# A nanobody against the helical face of an anti-anti-sigma factor

The surface covered by this nanobody was a mostly helical face of an anti-anti-sigma factor from Gammaproteobacteria. Leucine, methionine, isoleucine, valine and phenylalanine made up a hydrophobic centre, with serines and charged side chains around its rim. All structures and binding changes described here were predicted by computation, and none was observed in an experiment.

Target sequence: MSVSHEYDKERDCLTLRLEDGFDFSIHRAFRDAYARQDFEPRSYVVDTGSTERIDSSALGMLMLLCERARAHQASIHLVNCSPALRNILRVAGFEKQITIN

Starting nanobody: EVQLVESGGGLVQPGGSLRLSCAASGRTLSADFIGWYRQAPGKGRELVAGIVPRDDYTGYADSVKGRFTISRDNAKNTLYLQMNSLRPEDTAVYYCAFLFFNIGSVHPDNEEYWGQGTLVTVSS

Folding the sequences together gives this model.
Amino acid sequence: MSVSHEYDKERDCLTLRLEDGFDFSIHRAFRDAYARQDFEPRSYVVDTGSTERIDSSALGMLMLLCERARAHQASIHLVNCSPALRNILRVAGFEKQITIN
Amino acid sequence: EVQLVESGGGLVQPGGSLRLSCAASGRTLSADFIGWYRQAPGKGRELVAGIVPRDDYTGYADSVKGRFTISRDNAKNTLYLQMNSLRPEDTAVYYCAFLFFNIGSVHPDNEEYWGQGTLVTVSS
Repeated sequence: MSVSHEYDKERDCLTLRLEDGFDFSIHRAFRDAYARQDFEPRSYVVDTGSTERIDSSALGMLMLLCERARAHQASIHLVNCSPALRNILRVAGFEKQITIN
Repeated sequence: EVQLVESGGGLVQPGGSLRLSCAASGRTLSADFIGWYRQAPGKGRELVAGIVPRDDYTGYADSVKGRFTISRDNAKNTLYLQMNSLRPEDTAVYYCAFLFFNIGSVHPDNEEYWGQGTLVTVSS
């Protein structure tokens, strides 16, 4: 599966784990991982540690996640972020909305 | 290379409207991210609205959602920001940007193209 998700009830945290790419090919799976949940977590974690392909669709997917999180004041954390992705997010101005660990 | 010229800024009363334009030349269709940013005095530059051209996704800063609309006209190579219901806190210099990310290349430098900025003042 290109995107897997895991909800930690104790921390109220939904983790999305990306496997092959952070690119257009996963856009539906990425949205379904959080949009089909019947809850509003306090935080989202996006784990990009297993991704080898990145394109500009990553920005679109993160923008949509930001809109979801904003609606219920949830935080977003990006983990295992490559230096290249981190720089893209900083240049595009996403650092104020996403915590990059 | 890309050259960008913003226009449409000015003085407007609270509740008023302005439409900003960003005339672009060069290789704009391959941009990875296109956006309007603003910088108020003494503050950092912030993203106001953006488009991901590959997917035609648009997104907005929380403070402007529902009031501002980003759009583009590819035939005219022009980016727009329609600003409605303006508030004093929208006062800033507004910049358009076309960003090209060197994803997967041996030369990972990003290419950033910014306009000169256009001042929007919202005051009684």

Numbering runs sequentially along each chain and follows no antibody scheme. At the start, the binder's Phe33 in CDR1, Val52 in CDR2, and Leu99 and Phe101 in CDR3 lay over the hydrophobic centre. Each variant was made from the best design up to that point, called the incumbent.

## The hydrophobic centre and its rim

The R54Y+L99V variant was assessed for binding to the target and was predicted to bind far less strongly than the incumbent. In CDR2, Arg54 had formed a salt bridge with target Asp55 and a hydrogen bond to target Ser57, whereas tyrosine lay against target Phe24 and His27. In CDR3, Leu99 had covered target Val91 and Ala92, while valine met target Leu59.

The pose also shifted, and the binder's Phe33 lost target Ala92 and Phe94. Either the missing charge or the shorter hydrophobic side chain could have been responsible.

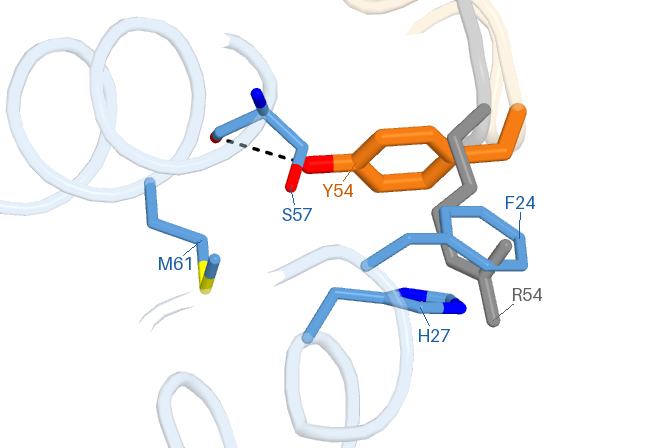
R54Y with the old binder laid onto the new pose, showing the old side chain in gray, the new one in orange, and target Phe24, His27, Ser57 and Met61 in blue. Only one of the repeated predictions is pictured each time, with dashes for its possible hydrogen bonds; the text follows the consensus of the predictions, so the two can differ.

Taken alone, V52W was predicted to bind far less tightly than the incumbent. The binder's Val52 had fitted against target Ser56, Leu59 and Met63. The tryptophan variant could not be placed reliably on the target, so its contacts are unknown, but an indole was probably too large for the space that valine filled.

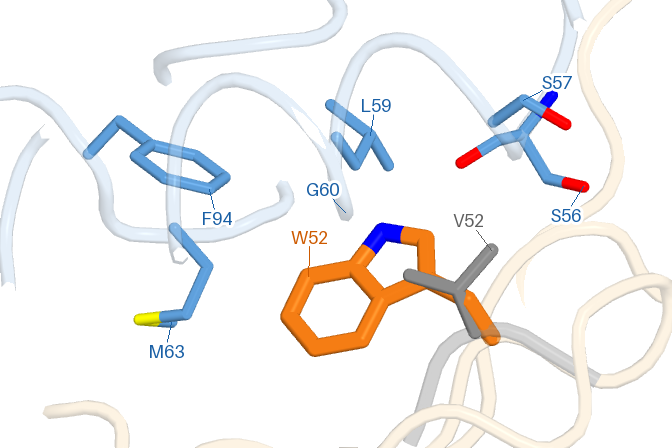
V52W beside target Ser56, Leu59, Gly60 and Met63.

With E112N, predicted engagement with the target remained about steady. Glu112 in CDR3 had rested on target Val91, which asparagine only grazed, and the binder's Val52 lost its contact with target Met63. The glutamate had no salt bridge to the target, which may explain why its charge was dispensable. The edit was not kept.

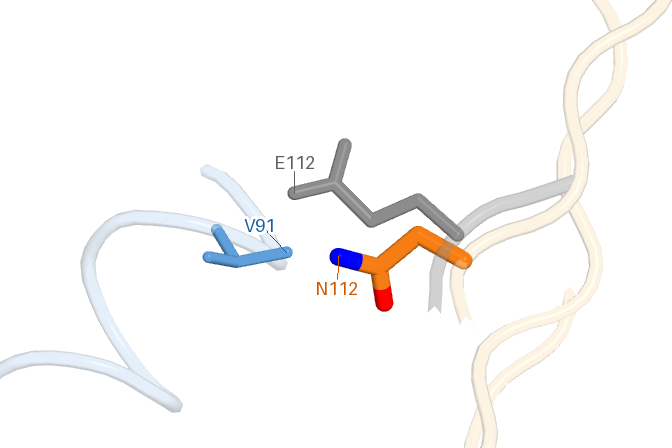
E112N beside target Val91.

In the R54Y+I103P variant, the binder's modelled hold on the target was far weaker. The edits removed the arginine that paired with target Asp55 and the CDR3 isoleucine that lay against target Ile54, Asp55 and Ile88. No dependable pose emerged. Proline may have distorted the loop, though its effect cannot be separated from that of the tyrosine.

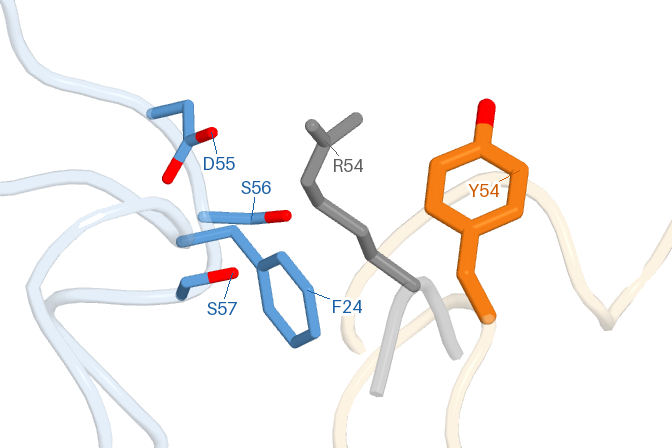
R54Y, with the variant laid onto the earlier design's pose, near target Phe24, Asp55, Ser56 and Ser57.

For D55L+I103V, binding was computed to be much weaker than the incumbent's. The binder's Asp55 had touched target Phe24 and hydrogen-bonded to target Ser57. A leucine side chain cannot make that bond, and valine at binder position 103 has less reach toward target Ile54 and Ile88. Both explanations are inferences, because the variant's placement was uncertain.

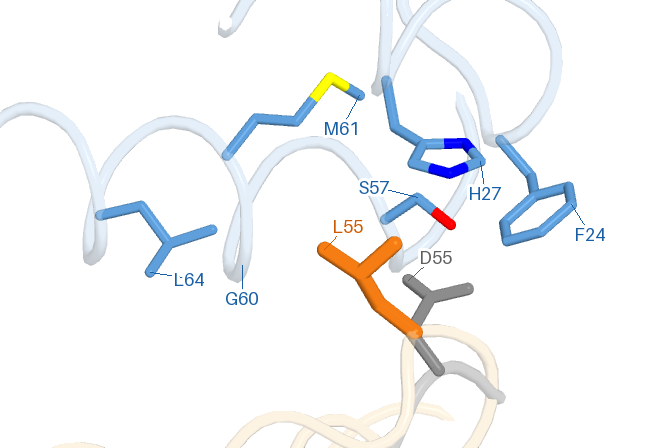
The binder's D55L among target Phe24, His27, Ser57 and Gly60.

The D55N+F101Y variant was expected to bind far less tightly than the incumbent. Asparagine kept the approximate shape of the binder's Asp55 but removed its charge. Tyrosine added a hydroxyl to a CDR3 ring that had sat among target Leu59, Ile88 and Val91, where a polar group might be costly to bury. There was no trustworthy pose to show which of these conservative-looking edits mattered.

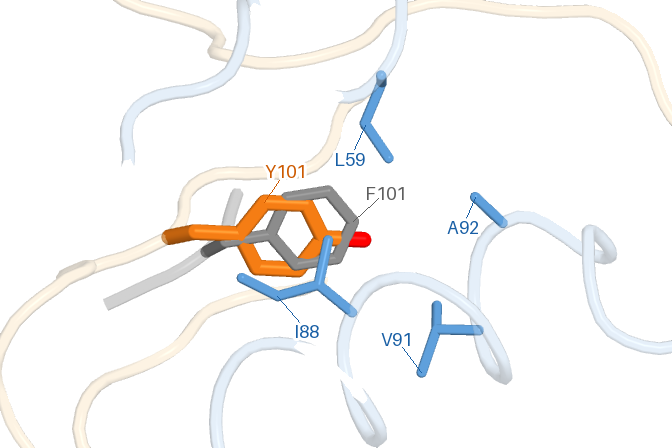
F101Y among target Leu59, Ile88, Val91 and Ala92.

With F33V+T58S, predicted engagement faded sharply. The binder's Phe33 had spanned target Leu59, Met63, Ala92 and Phe94, while Thr58 in CDR2 only skimmed target Met63 and Glu67. That makes the lost ring the likelier cause, although the edits came together and the complex could not be modelled with confidence. The starting design remained the incumbent.

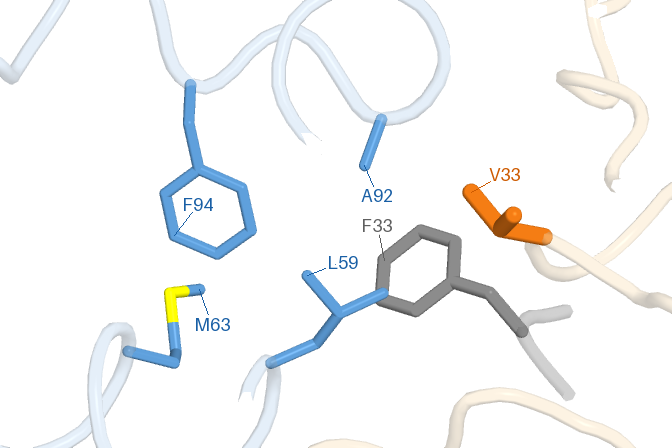
F33V facing target Leu59, Met63, Ala92 and Phe94.

## CDR3 along the helix bearing target Ile88

In the P108S+N110V variant, the binder's predicted hold was stronger. Asn110 in CDR3 had only brushed target Asn87, Ile88 and Val91, whereas valine settled onto Ile88 and Val91. A small branched hydrocarbon plausibly suited this nonpolar stretch of helix better than an amide did, even though the binder's Phe101 gave up target Val91.

Neither proline nor serine at binder position 108 made a lasting contact at this stage, but removing proline could have altered the loop's shape. Both edits were carried forward.

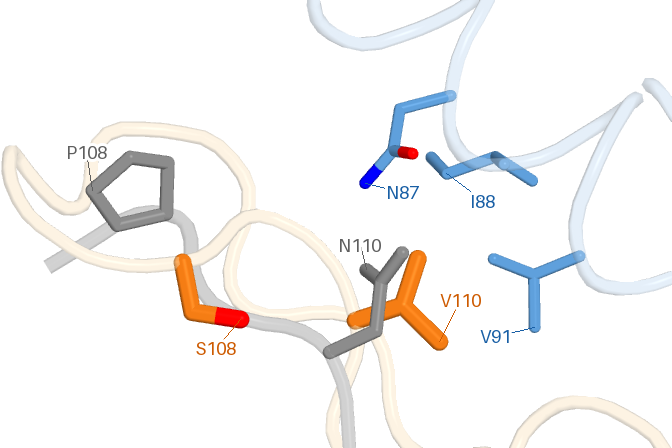
N110V and P108S with target Asn87, Ile88 and Val91.

Assessed against this new incumbent, E112D was predicted to bind about as strongly. The shorter aspartate leaned on target Val91 as glutamate had. Together with the asparagine result, this suggested that neither exact length nor charge mattered much at this CDR3 position. Glu112 stayed.

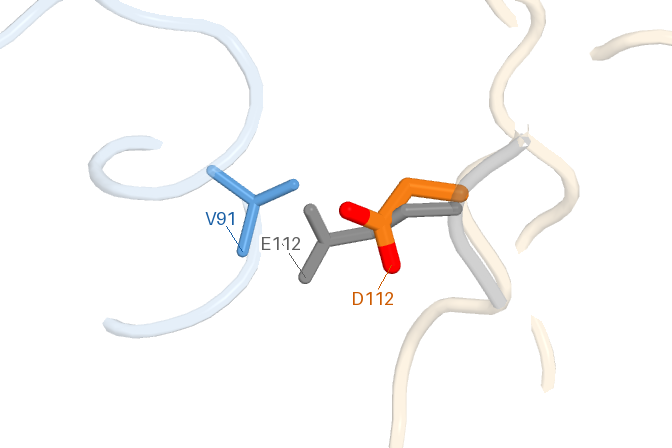
E112D next to target Val91.

The N102R+V106G variant was modelled as binding more tightly than the incumbent. CDR3 position 102 had no persistent target contact before or after, and position 106 went from none to a light touch on target Pro83 and Ala84.

The clearer changes were elsewhere. The binder's Ser108 now lay against target Ala84 and hydrogen-bonded to its backbone, and framework Lys65 gained contact with target Arg70. Glycine may have let the loop bend closer to the helix, but a contribution from arginine cannot be excluded. Both edits joined the incumbent.

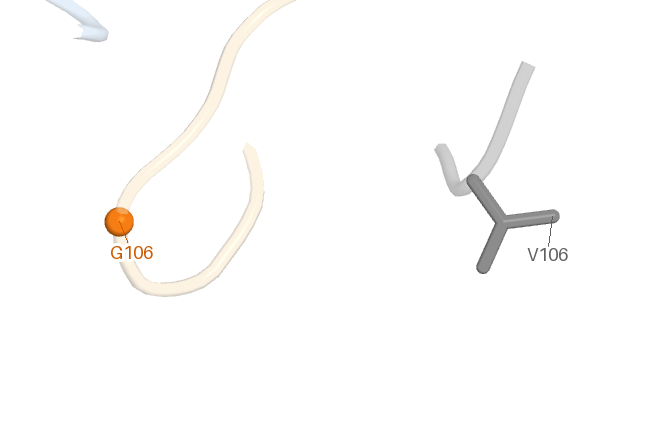
V106G, with the old binder laid onto the new pose and no target residue near enough to draw.

With G106D+D109S, computed engagement stayed roughly level. Aspartate at binder position 106 still grazed target Pro83, and serine at 109 brushed target Asn87 much as aspartate had. Such marginal contacts probably left little to gain or lose, and the result argued against a strict need for glycine at 106. Neither edit was retained.

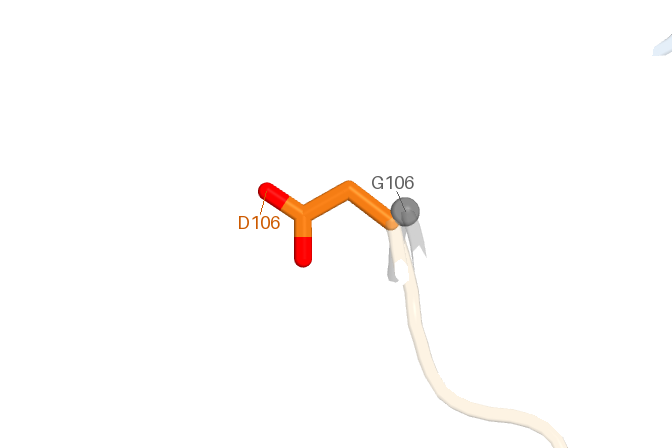
G106D, with no target residue close enough to be shown.

## The CDR2 rim and the CDR3 contacts

In the R54Y+D55H variant, the predicted hold on the target was weaker. In this incumbent, the binder's Arg54 only skirted target Phe24, Asp55, Ser56 and Ser57, and its tyrosine replacement rested on Phe24. Histidine at binder position 55 preserved both the contact with target Phe24 and the hydrogen bond to target Ser57.

The contacts therefore did not explain the decline. Altered charge near the rim is one possibility, but R54Y was never tested by itself.

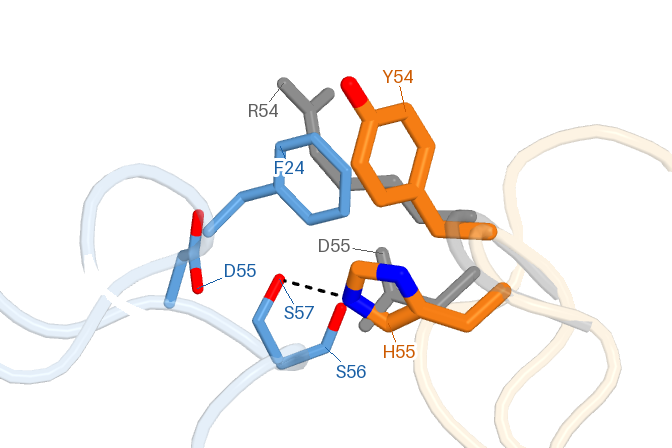
The binder's D55H and R54Y near target Phe24, Asp55, Ser56 and Ser57.

The S108P+V110N variant, which restored the starting residues at both positions, was predicted to bind far less strongly than the incumbent. The binder's Ser108 had been hydrogen-bonding to the backbone of target Ala84 and, through both side chain and backbone, to target Asn87. Proline, with neither a hydroxyl nor a backbone NH, kept only a packing contact with Ala84.

Asparagine at binder position 110 gave up valine's close fit on target Ile88 and Val91, and the return of the binder's Phe101 to Val91 evidently did not compensate. This supported the serine and valine as a pair without dividing the credit between them.

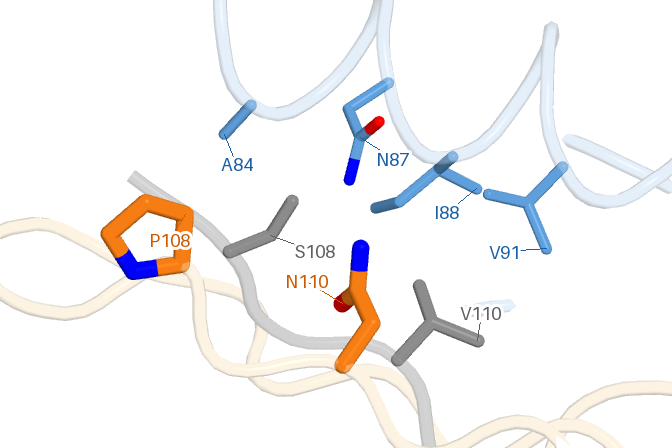
S108P and V110N along target Ala84, Asn87, Ile88 and Val91.

On its own, L99Y was expected to bind far less tightly than the incumbent. The binder's Leu99 had covered target Val91 and Ala92. Tyrosine kept Val91 and added a hydrogen bond to its backbone, but lost Ala92. Nearby, the binder's Val110 came away from target Ile88, and its Glu112 from target Val91. The larger ring seems to have disturbed more packing than the new bond was worth.

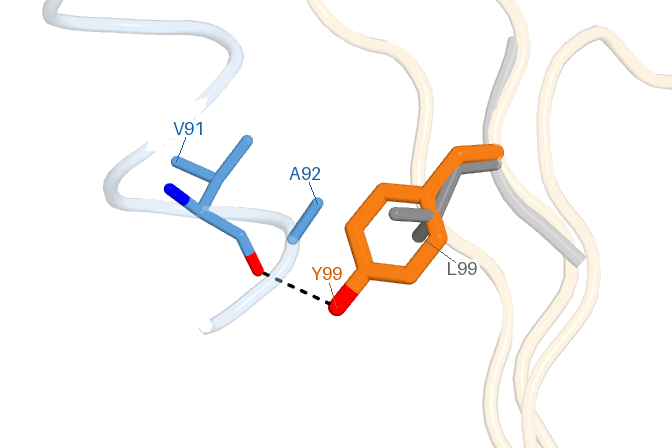
L99Y over target Val91 and Ala92.

## Around target Met63 and Leu64

With T58L, modelled engagement was essentially unchanged. Thr58 in CDR2 had made only glancing contact with target Met63 and Glu67, and leucine likewise just reached Met63. The binder's Lys65 also lost its packing against target Arg70. Extra hydrophobic surface apparently offered little where it was hardly buried, and threonine stayed.

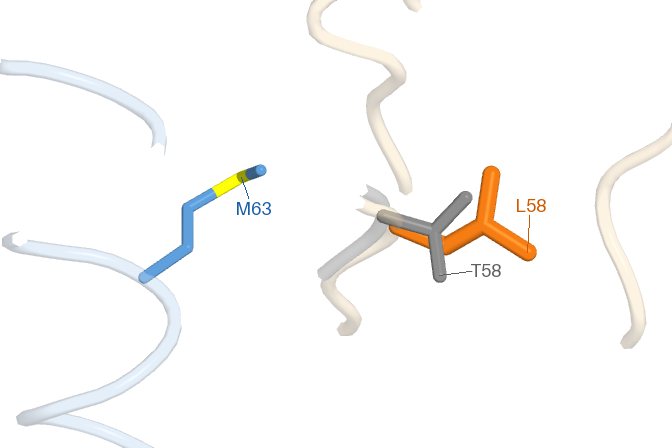
T58L near target Met63.

In the G50A+G106E variant, the binder's computed hold was weaker. Alanine in CDR2 made fuller contact with target Met63 than Gly50 had, while glutamate in CDR3 lost the faint contacts with target Pro83 and Ala84.

In the binder's framework, Leu47 parted from target Gly93 and Phe94, and the backbone of Tyr60 lost its hydrogen bond to target Arg70. The added methyl may have wedged the framework away, although the glutamate could also have contributed. Neither edit was kept.

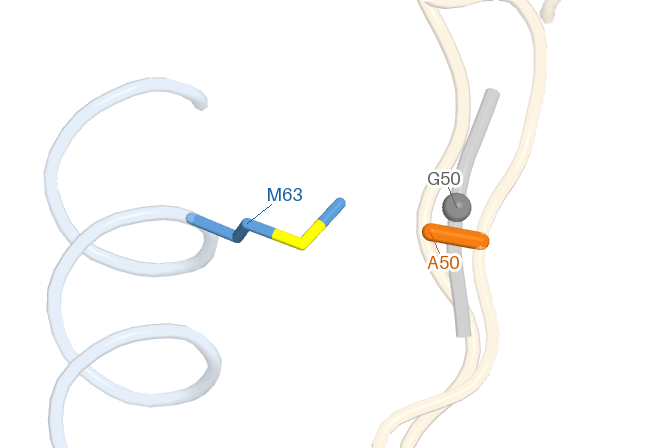
G50A beside target Met63.

For F33V+L99I, binding was predicted to be far weaker than the incumbent's. Valine at binder position 33 reached only target Ala92, giving up Leu59, Met63 and Phe94. Isoleucine at 99 kept target Val91 but lost Ala92.

Other contacts rearranged, and gains such as a hydrogen bond from the binder's Asp32 to target Ser56 did not make up the difference. Both variants containing F33V fared very poorly, consistent with a need for the ring, though neither isolated it.

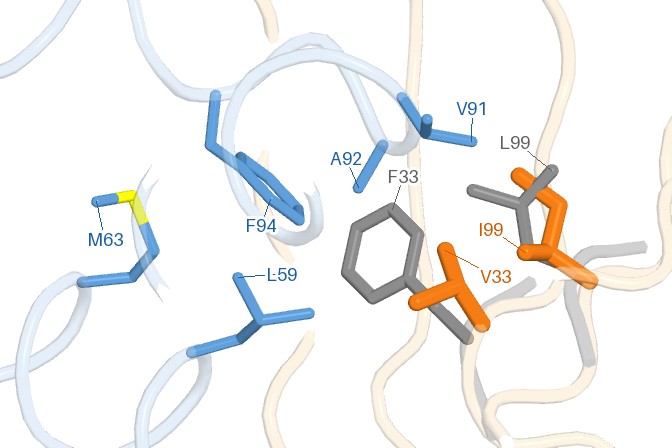
F33V and L99I with target Leu59, Met63, Val91, Ala92 and Phe94.

Taken alone, Y57I was predicted to bind more tightly than the incumbent. Tyr57 in CDR2 had lain against target Met63 and Leu64, whereas isoleucine sat on Gly60 and Leu64. The binder's Asp55 also gained a hydrogen bond to target His27. Glycine leaves a shallow hollow on a helix, and a compact branched side chain may have fitted there while letting the neighbouring aspartate approach the rim. The edit was kept.

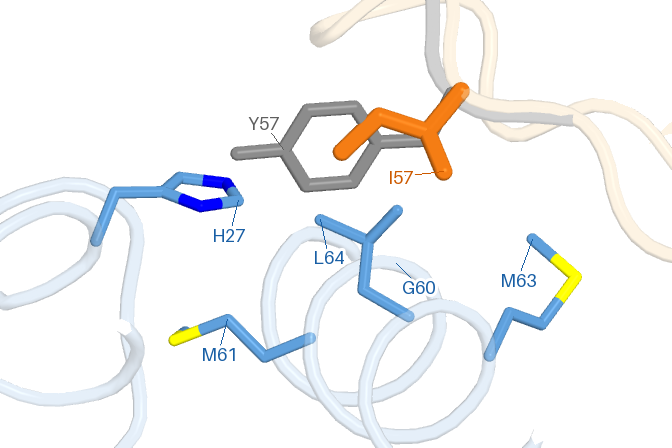
Y57I among target His27, Gly60, Met63 and Leu64.

## The whole interface

The best design overall carried Y57I+N102R+V106G+P108S+N110V and was predicted to bind far better than the starting nanobody, with a confidently modelled interface.

Final sequence: EVQLVESGGGLVQPGGSLRLSCAASGRTLSADFIGWYRQAPGKGRELVAGIVPRDDITGYADSVKGRFTISRDNAKNTLYLQMNSLRPEDTAVYYCAFLFFRIGSGHSDVEEYWGQGTLVTVSS

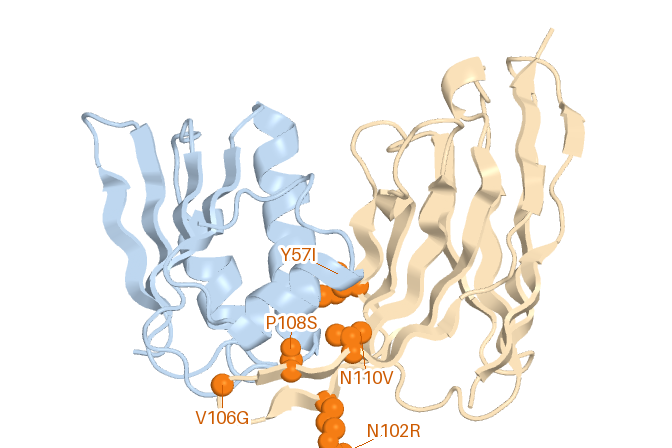
The final complex, with the target in pale blue, the binder in pale orange, and side chains that differ from the start as orange spheres.

## What this target wants from a binder

The predictions favor closely sized hydrophobic side chains over the centre. On the binder, that means an aromatic Phe33 spanning target Leu59, Met63, Ala92 and Phe94, a small Val52, Leu99 over target Val91 and Ala92, and a compact Ile57 against target Gly60 and Leu64. The binder's Phe101 and Ile103 appear worth keeping beside target Ile88, though they were only changed alongside other residues.

Along the target helix from Ala84 to Val91, the predictions favor a hydrogen-bonding serine at binder position 108 paired with a nonpolar valine at 110. At the rim, they favor retaining the binder's Arg54 opposite target Asp55, and the binder's Asp55 near target His27 and Ser57. Framework Glu46, Asp62 and Lys65 formed modelled salt bridges with target Lys96, Arg70 and Glu67 respectively, but their importance was untested.

Binder positions 58, 109 and 112 tolerated the replacements tried. The predictions argue against large aromatics at 52 or 99 and, less certainly because the edits were paired, against shrinking Phe33, enlarging Gly50, placing tyrosine at 54, or putting proline at 103 or 108.